The target is an NPCBM/NEW2 domain-containing protein from Streptomyces, and the sequence used may cover only one domain. The binder is a 114-residue nanobody, numbered sequentially along its chain rather than by an antibody scheme.

Target sequence: MRSGASSWFWQRPGLSIGEVHYRHGATVHGASSVTIDLNRRCSRYEAAVGVDDLMTGWGPARFPVRFSVRFSVYGSSASGKERRLWKSPVVRSGDPAVRLRVPITGRTSIRLVVTPHTQLDTAVLASWAQSGIRCA

Starting nanobody: QVQLVESGGGLVQAGGSLRLSCAASGSISDFITTGWYRQAPGKQRELVAAIYPDGYIIYADSVKGRFTLSRDNAKNTVYLQMNSLKPEDTAVYYCNVIWYRPYWGQGTQVTVSS

Computed backbone of the complex, before any changes:
Amino acid sequence: MRSGASSWFWQRPGLSIGEVHYRHGATVHGASSVTIDLNRRCSRYEAAVGVDDLMTGWGPARFPVRFSVRFSVYGSSASGKERRLWKSPVVRSGDPAVRLRVPITGRTSIRLVVTPHTQLDTAVLASWAQSGIRCA
Amino acid sequence: QVQLVESGGGLVQAGGSLRLSCAASGSISDFITTGWYRQAPGKQRELVAAIYPDGYIIYADSVKGRFTLSRDNAKNTVYLQMNSLKPEDTAVYYCNVIWYRPYWGQGTQVTVSS
């Protein structure tokens, strides 16, 4: 069931974005959609997001490659209606992480989406670092 | 350190088939991604196909249905089966893996004559 977006999800005990280390997080590929089911008792999703530093030196030195992706968070209500709750600017290889803090009160689920800018960007490793959901 | 050796390239007529191999010096089950990329003269390197650890495979739209990516963990080798080849498939094909950094093979030439 891969409709152009991967649900692959690599939980890591450490990762780096923009040369800053984070003690935990999840890495996904540049065309991804991961759903987190909630119990409607959660109020906030937080993370720092960016292109993972594993992509450092990916291209040949003469023609360096800067990957470009966008991160989005969607939330679903009990009725199943989905809304975009947050969208990053375009994020490139080597950029510092973008922090997000998204209200999710009343949501039954959230969907963490990474969207490639070009075909090559589907190959990127993108990370949701220090992910946290605040629940009751 | 990972070393990658591509093989299987060559000259083939349009409509023909080739199978590329990428032999790795490390265990391919440890790699984060493994894939094939290609570069035609004067063009940017582009994705052909890649496989993630969970078995998810991405193909470029231009090769879907014609190319098949597979791996053989016992031989530490990743394969690209290329069927129904077209002249526009002519390029140098590179194996790429990501472990704790990216690694590239030297490339293997594929030439498809009309």

The starting site includes target W8, W10 and H29, a loop carrying M55 and W58, and the partly helical stretch from Q119 to L125. All structures and outcomes here are computed predictions, with no experimental test behind them. Each design is compared with its parent, the best design up to that point.

## Design 1: Y52Q and R101W

Y52Q replaces a CDR2 tyrosine that lies against target W8 and H29 and hydrogen-bonds to the T122 backbone. R101W replaces a CDR3 arginine that grazes target L54. The pair is expected to hurt badly and is dropped. No reliable binding pose emerges, possibly because polar glutamine is a poor substitute for a ring among aromatic neighbours.

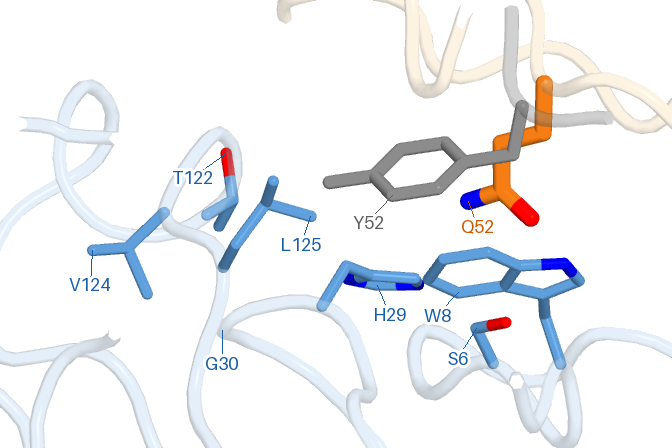
Y52Q overlaid on the parent's pose near target W8, H29 and T122, with the old side chain gray, the new one orange and target residues blue. Only one of the repeated predictions is pictured each time, with dashes for its possible hydrogen bonds; the text follows the consensus of the predictions, so the two can differ.

## Design 2: Y52W and D54K

Y52W enlarges the same ring, while D54K reverses the charge of a CDR2 residue resting on target W8. This design is expected to be a much weaker binder and is discarded. Its placement is uncertain, so crowding by tryptophan and the new positive charge remain only candidate explanations.

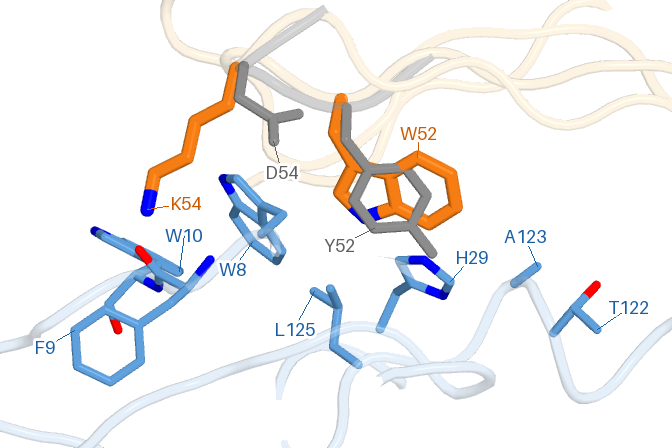
Y52W and D54K overlaid on the parent's pose near target W8, W10 and H29.

## Design 3: Y52F and Y56F

These mutations remove the hydroxyls of Y52, which bonds to the target backbone, and Y56, which contacts target R2, S6 and H29. They are expected to hurt, and the parent stays. F52 meets target H29 and A123 but loses W8 and the hydrogen bond, while F56 only brushes G4. Thinner contact at either position could be responsible.

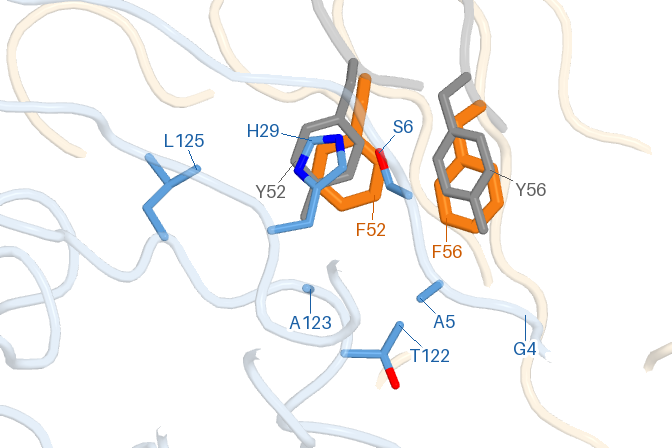
Y52F and Y56F near target G4, S6, H29, T122 and A123.

## Design 4: T33V and N96Q

In CDR1, T33V changes a residue that just reaches target L125. In CDR3, N96Q lengthens one that touches and hydrogen-bonds to target W58. A weaker binder is expected, so neither is kept. V33 settles against target L125, but binder I32 loses that contact and Q96 finds no stable partner. Losing the bond to W58 may contribute in this pose.

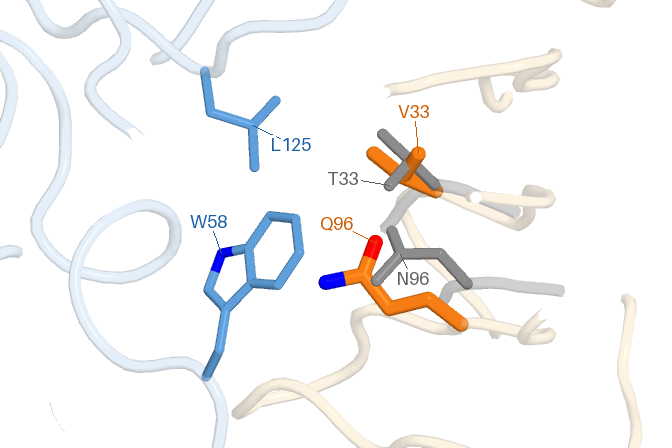
N96Q and T33V near target W58 and L125.

## Design 5: Y56D and I58L

Y56D puts an acid in place of the ring beside target R2, S6 and H29, and I58L reshapes the side chain against target T122. The expected result is a far weaker binder, and the parent is retained. Without a dependable pose, contacts cannot show which mutation is at fault.

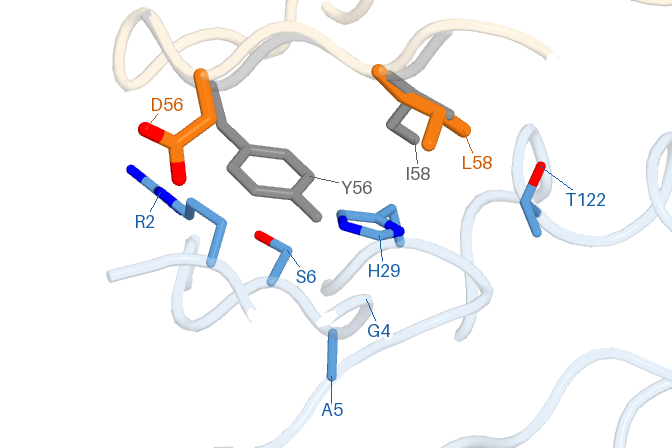
Y56D and I58L overlaid on the parent's pose near target R2, S6, H29 and T122.

## Design 6: D54N and N96D

D54N removes a negative charge beside target W8, and N96D adds one beside target W58. Together they are expected to hurt severely and are rejected. The complex has no well-defined arrangement. Shielding a carboxylate from water next to tryptophan could be costly, though D54N may also matter.

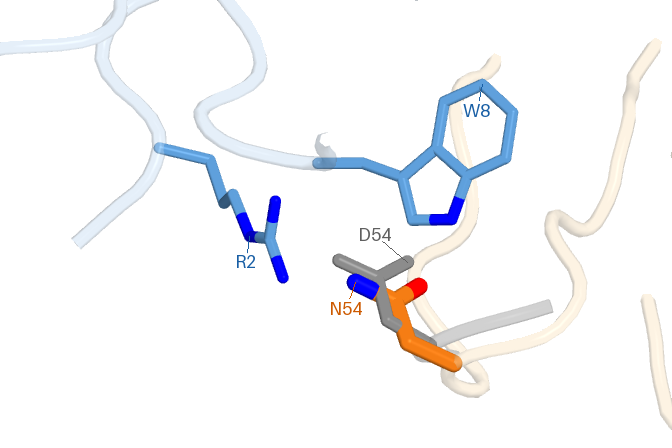
D54N overlaid on the parent's pose near target R2 and W8.

## Design 7: T33Y and Y52L

T33Y enlarges the residue at the edge of target L125. Y52L replaces the ring contacting target W8, H29 and T122 with a smaller aliphatic group. This design is expected to be a much stronger binder and becomes the parent.

The pose shifts, with Y33 reaching target M55 and A123 and L52 fitting against H29, T122 and A123. Binder D54 gains a hydrogen bond to target S6, and binder Y37 trades target W58 and L120 for V65. Tyrosine plausibly fills unused nonpolar space while leucine permits a closer fit, but their contributions are not separated.

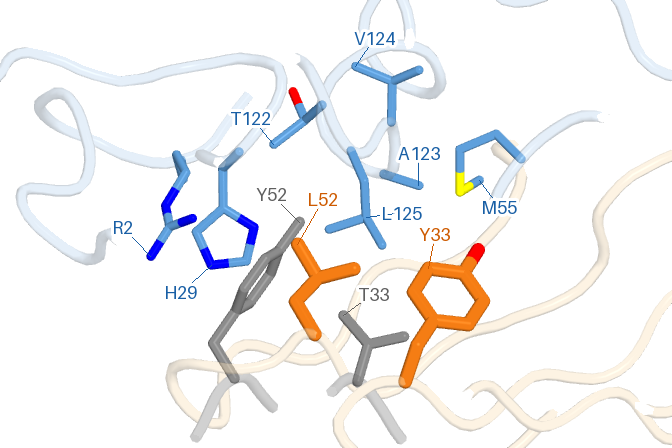
Y52L and T33Y near target H29, M55, T122 and A123.

## Design 8: I58V and Y59F

I58V trims a side chain lying on target Q119, L120 and T122, and Y59F alters one that skims Q119 and L120. Little change in binding is expected, and the parent stands. V58 retains target L120 and T122, and F59 makes a backbone hydrogen bond to Q119. Binder Y33 and D54 lose some contact, perhaps offsetting that gain.

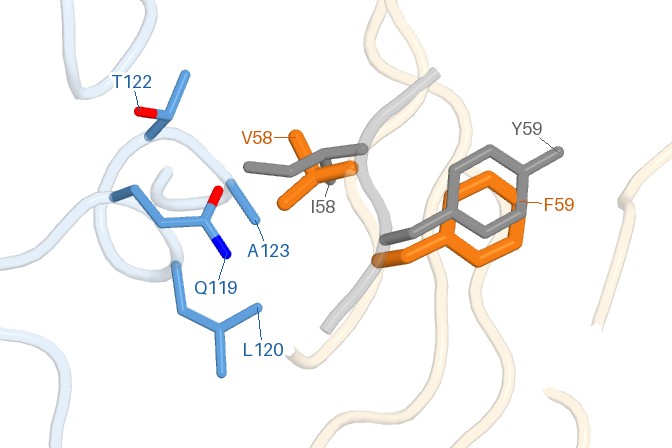
I58V and Y59F near target Q119, L120 and T122.

## Design 9: L52F and I98L

L52F restores a ring at the position touching target H29, T122 and A123, while I98L changes the branching of a CDR3 residue against target L54. The pair is expected to hurt greatly and is discarded. In the shifted pose, F52 keeps only target H29, L98 moves to L125, and binder Y33 leaves M55 for W58. The ring may be too bulky for the space leucine occupies.

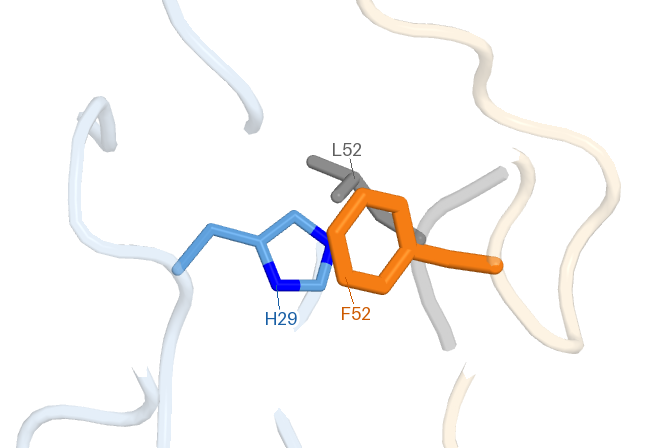
L52F beside target H29, with the parent overlaid on the new pose.

## Design 10: Y33S and Y100F

Y33S removes the ring against target M55 and A123, and Y100F alters a residue only marginally near target L54. The design is expected to be a weaker binder and is not kept. S33 makes no lasting contact, whereas F100 stays peripheral, pointing to the missing ring at 33 as the likelier cause.

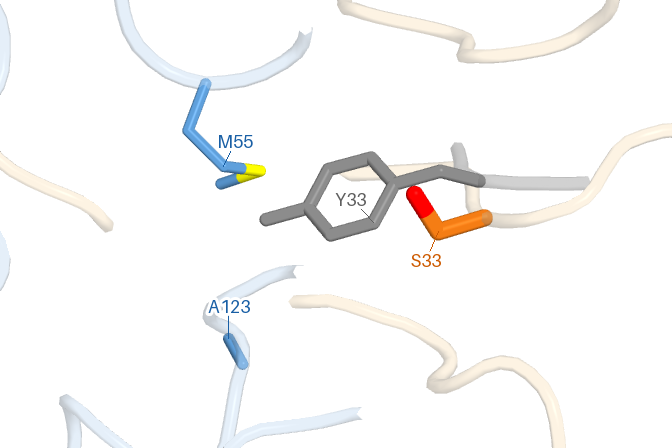
Y33S near target M55 and A123.

## Design 11: I32L and P53G

I32L modifies a contact with target W10, and P53G removes a proline touching target W8, H29 and L125. Binding is expected to stay about the same, leaving the parent in place. L32 reaches both target tryptophans and G53 forms a backbone hydrogen bond to H29, while binder D54 loses its hold on H29. These gains and losses may cancel.

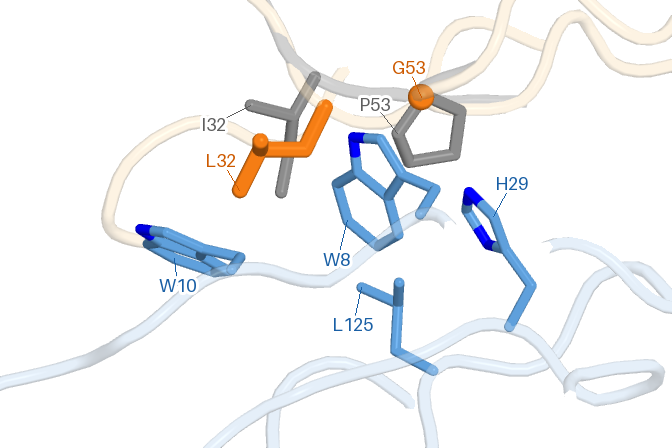
P53G and I32L near target W8, W10, H29 and L125.

## Design 12: Y59F and R101Q

Y59F changes the residue skimming target Q119 and L120, and R101Q neutralizes one at the fringe of target L54 and W58. No appreciable effect is expected, and neither is adopted. F59 again bonds to target Q119 through backbone, and Q101 merely grazes L54. Both side chains appear to contribute little directly.

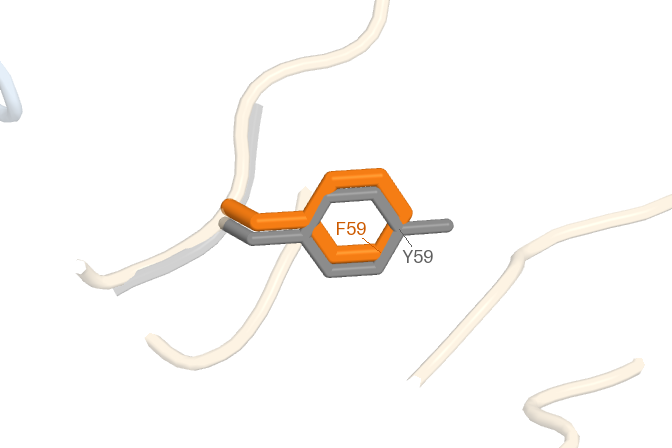
Y59F, with no target residue close enough to be drawn.

## Design 13: Y33T and I58T

Y33T takes the ring away from target M55 and A123, and I58T makes the contact with target Q119, L120 and T122 smaller and more polar. A much weaker binder is expected, so the parent remains. T33 has no persistent contact, and T58 hydrogen-bonds to target T122 but gives up its nonpolar packing. The loss exceeds that in design 10, suggesting that both positions matter.

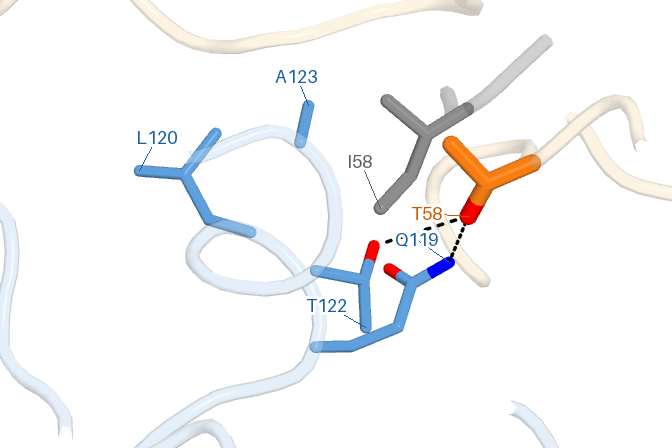
I58T near target Q119, L120, T122 and A123.

## Design 14: I98L and R101G

I98L reshapes the contact with target L54, while R101G removes a side chain lightly touching target L54 and W58. The pair is expected neither to help nor to hurt and is not carried forward. The pose shifts, L98 contacts target L54 and W58, and G101 has no steady partner. Since I98L is tolerated here, L52F is the likelier problem in design 9.

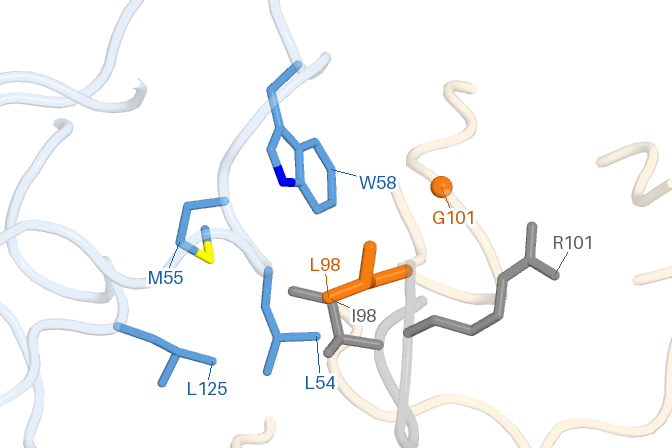
I98L and R101G near target L54, M55, W58 and L125.

## Design 15: D54E and Y56K

D54E lengthens an acid that now forms a salt bridge with target R2, hydrogen-bonds to S6 and H29, and touches W8. Y56K replaces a ring that contacts target R2 and bonds to its backbone. The design is expected to bind about as well as the parent, which stays. E54 keeps target S6 and W8, while K56 only brushes G4 and T122. The interactions with R2 therefore seem dispensable.

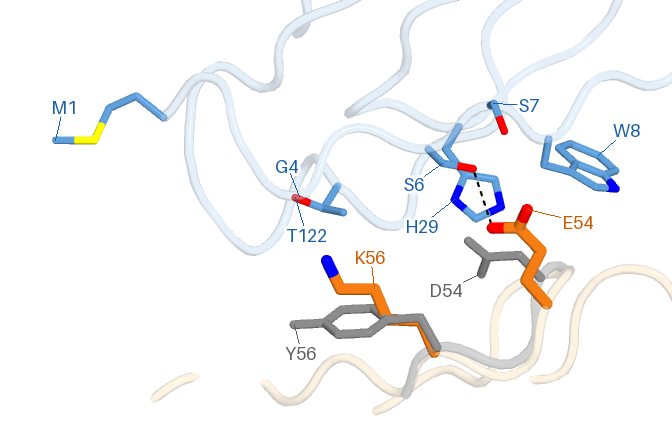
D54E and Y56K near target G4, S6, W8, H29 and T122.

## Design 16: L52A and D54E

L52A shortens the side chain against target H29, T122 and A123, and D54E again extends the acid beside target R2, S6, W8 and H29. These mutations are expected to hurt badly and are dropped. No credible pose is found. Because design 15 tolerates D54E, a gap left by alanine is the more probable cause.

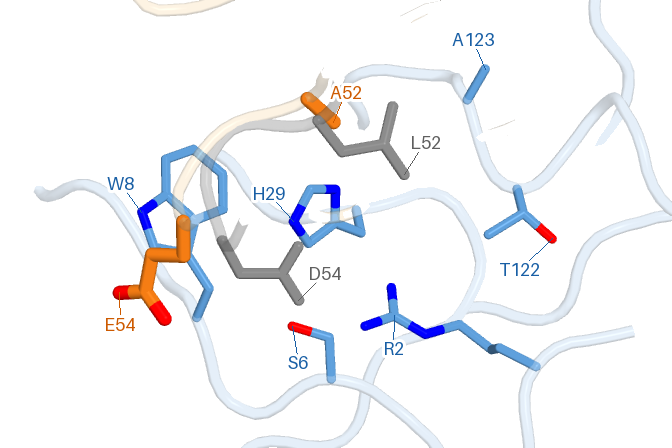
D54E and L52A overlaid on the parent's pose near target S6, W8, H29, T122 and A123.

## Design 17: D54S and I58D

D54S removes the acid beside target R2, S6, W8 and H29, while I58D introduces one against target Q119, L120 and T122. The design is expected to be a far weaker binder and is rejected. Its pose is unresolved. A charge probably suits the nonpolar contact at 58 poorly, although every design lacking an acid at 54 also fares badly.

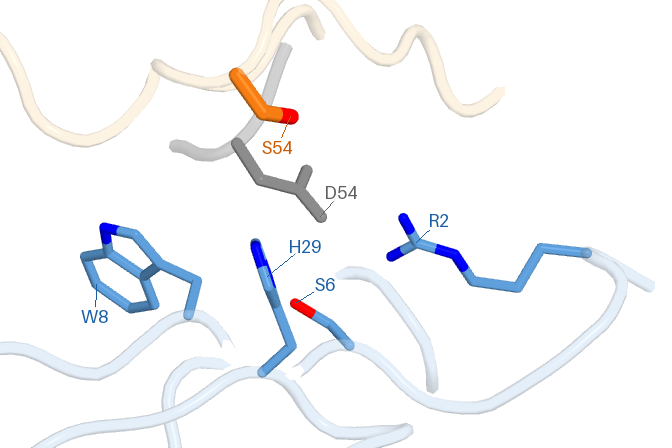
D54S overlaid on the parent's pose near target R2, S6, W8 and H29.

## Design 18: Y59Q and W99Y

Y59Q replaces the ring skimming target Q119 and L120, and W99Y shrinks a CDR3 ring that just reaches target W10. The pair is expected to help and is kept. Q59 has no stable contact and Y99 only grazes target L54, so their own contacts do not explain the gain. It may come from a shift in pose, which brings binder I32 onto target L54 and binder Y37 onto F67 and L120, while binder L52 leaves T122 and A123.

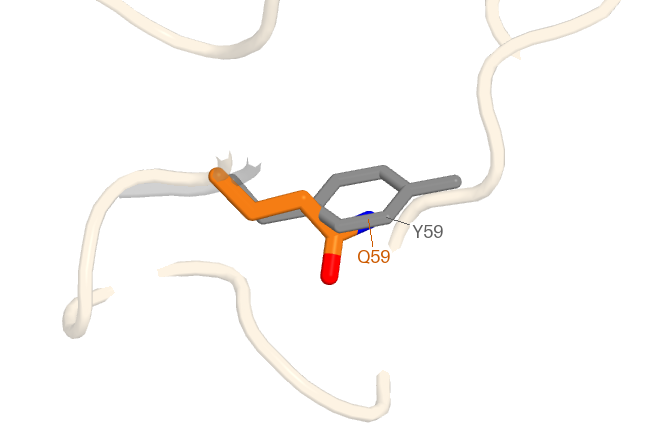
Y59Q with the parent overlaid on the new pose and no target residue close enough to be drawn.

## Final design and target preferences

Design 18 is the best overall, carrying T33Y, Y52L, Y59Q and W99Y. It has a confidently modelled interface and is expected to be a much stronger binder than the starting nanobody.

Final nanobody: QVQLVESGGGLVQAGGSLRLSCAASGSISDFIYTGWYRQAPGKQRELVAAILPDGYIIQADSVKGRFTLSRDNAKNTVYLQMNSLKPEDTAVYYCNVIYYRPYWGQGTQVTVSS

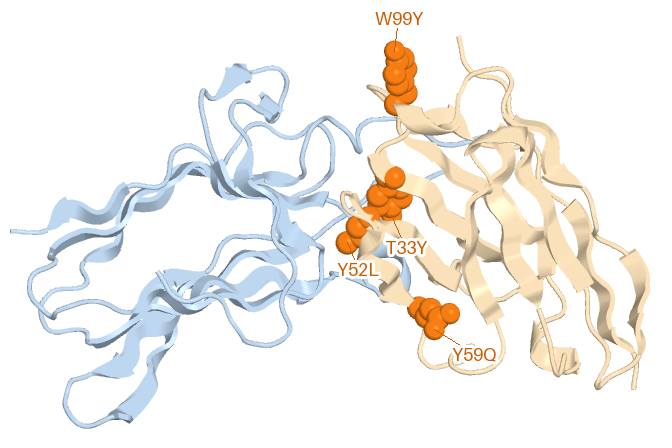
The final complex, with the target pale blue, the binder pale orange and side chains that differ from the start as orange spheres.

The predictions favor broad nonpolar coverage of this target. Binder I32, L52, P53, Y56 and I58 cover target W8, W10 and H29, while binder Y33 lies against target A123 and L125 and hydrogen-bonds to the A123 backbone. Binder I98 meets target L54 and M55. Framework residues Y37, R45, Y94 and W104 gather around target F63 and its neighbours, and binder L47 makes a backbone hydrogen bond to target Q119, although none of these framework positions was varied.

Because mutations come in pairs, preferences at single binder positions are inferences. The predictions favor a large aromatic at 33, a medium aliphatic such as leucine at 52, and isoleucine or valine at 58. An acid at 54 is the safer choice, though it makes no prominent contact in the final pose. Positions 59, 99 and 101 accept substitutions, and the first two may influence the pose indirectly. The predictions disfavor small residues at 33, rings, glutamine or alanine at 52, polar or charged residues at 58, and aspartate at 56 or 96.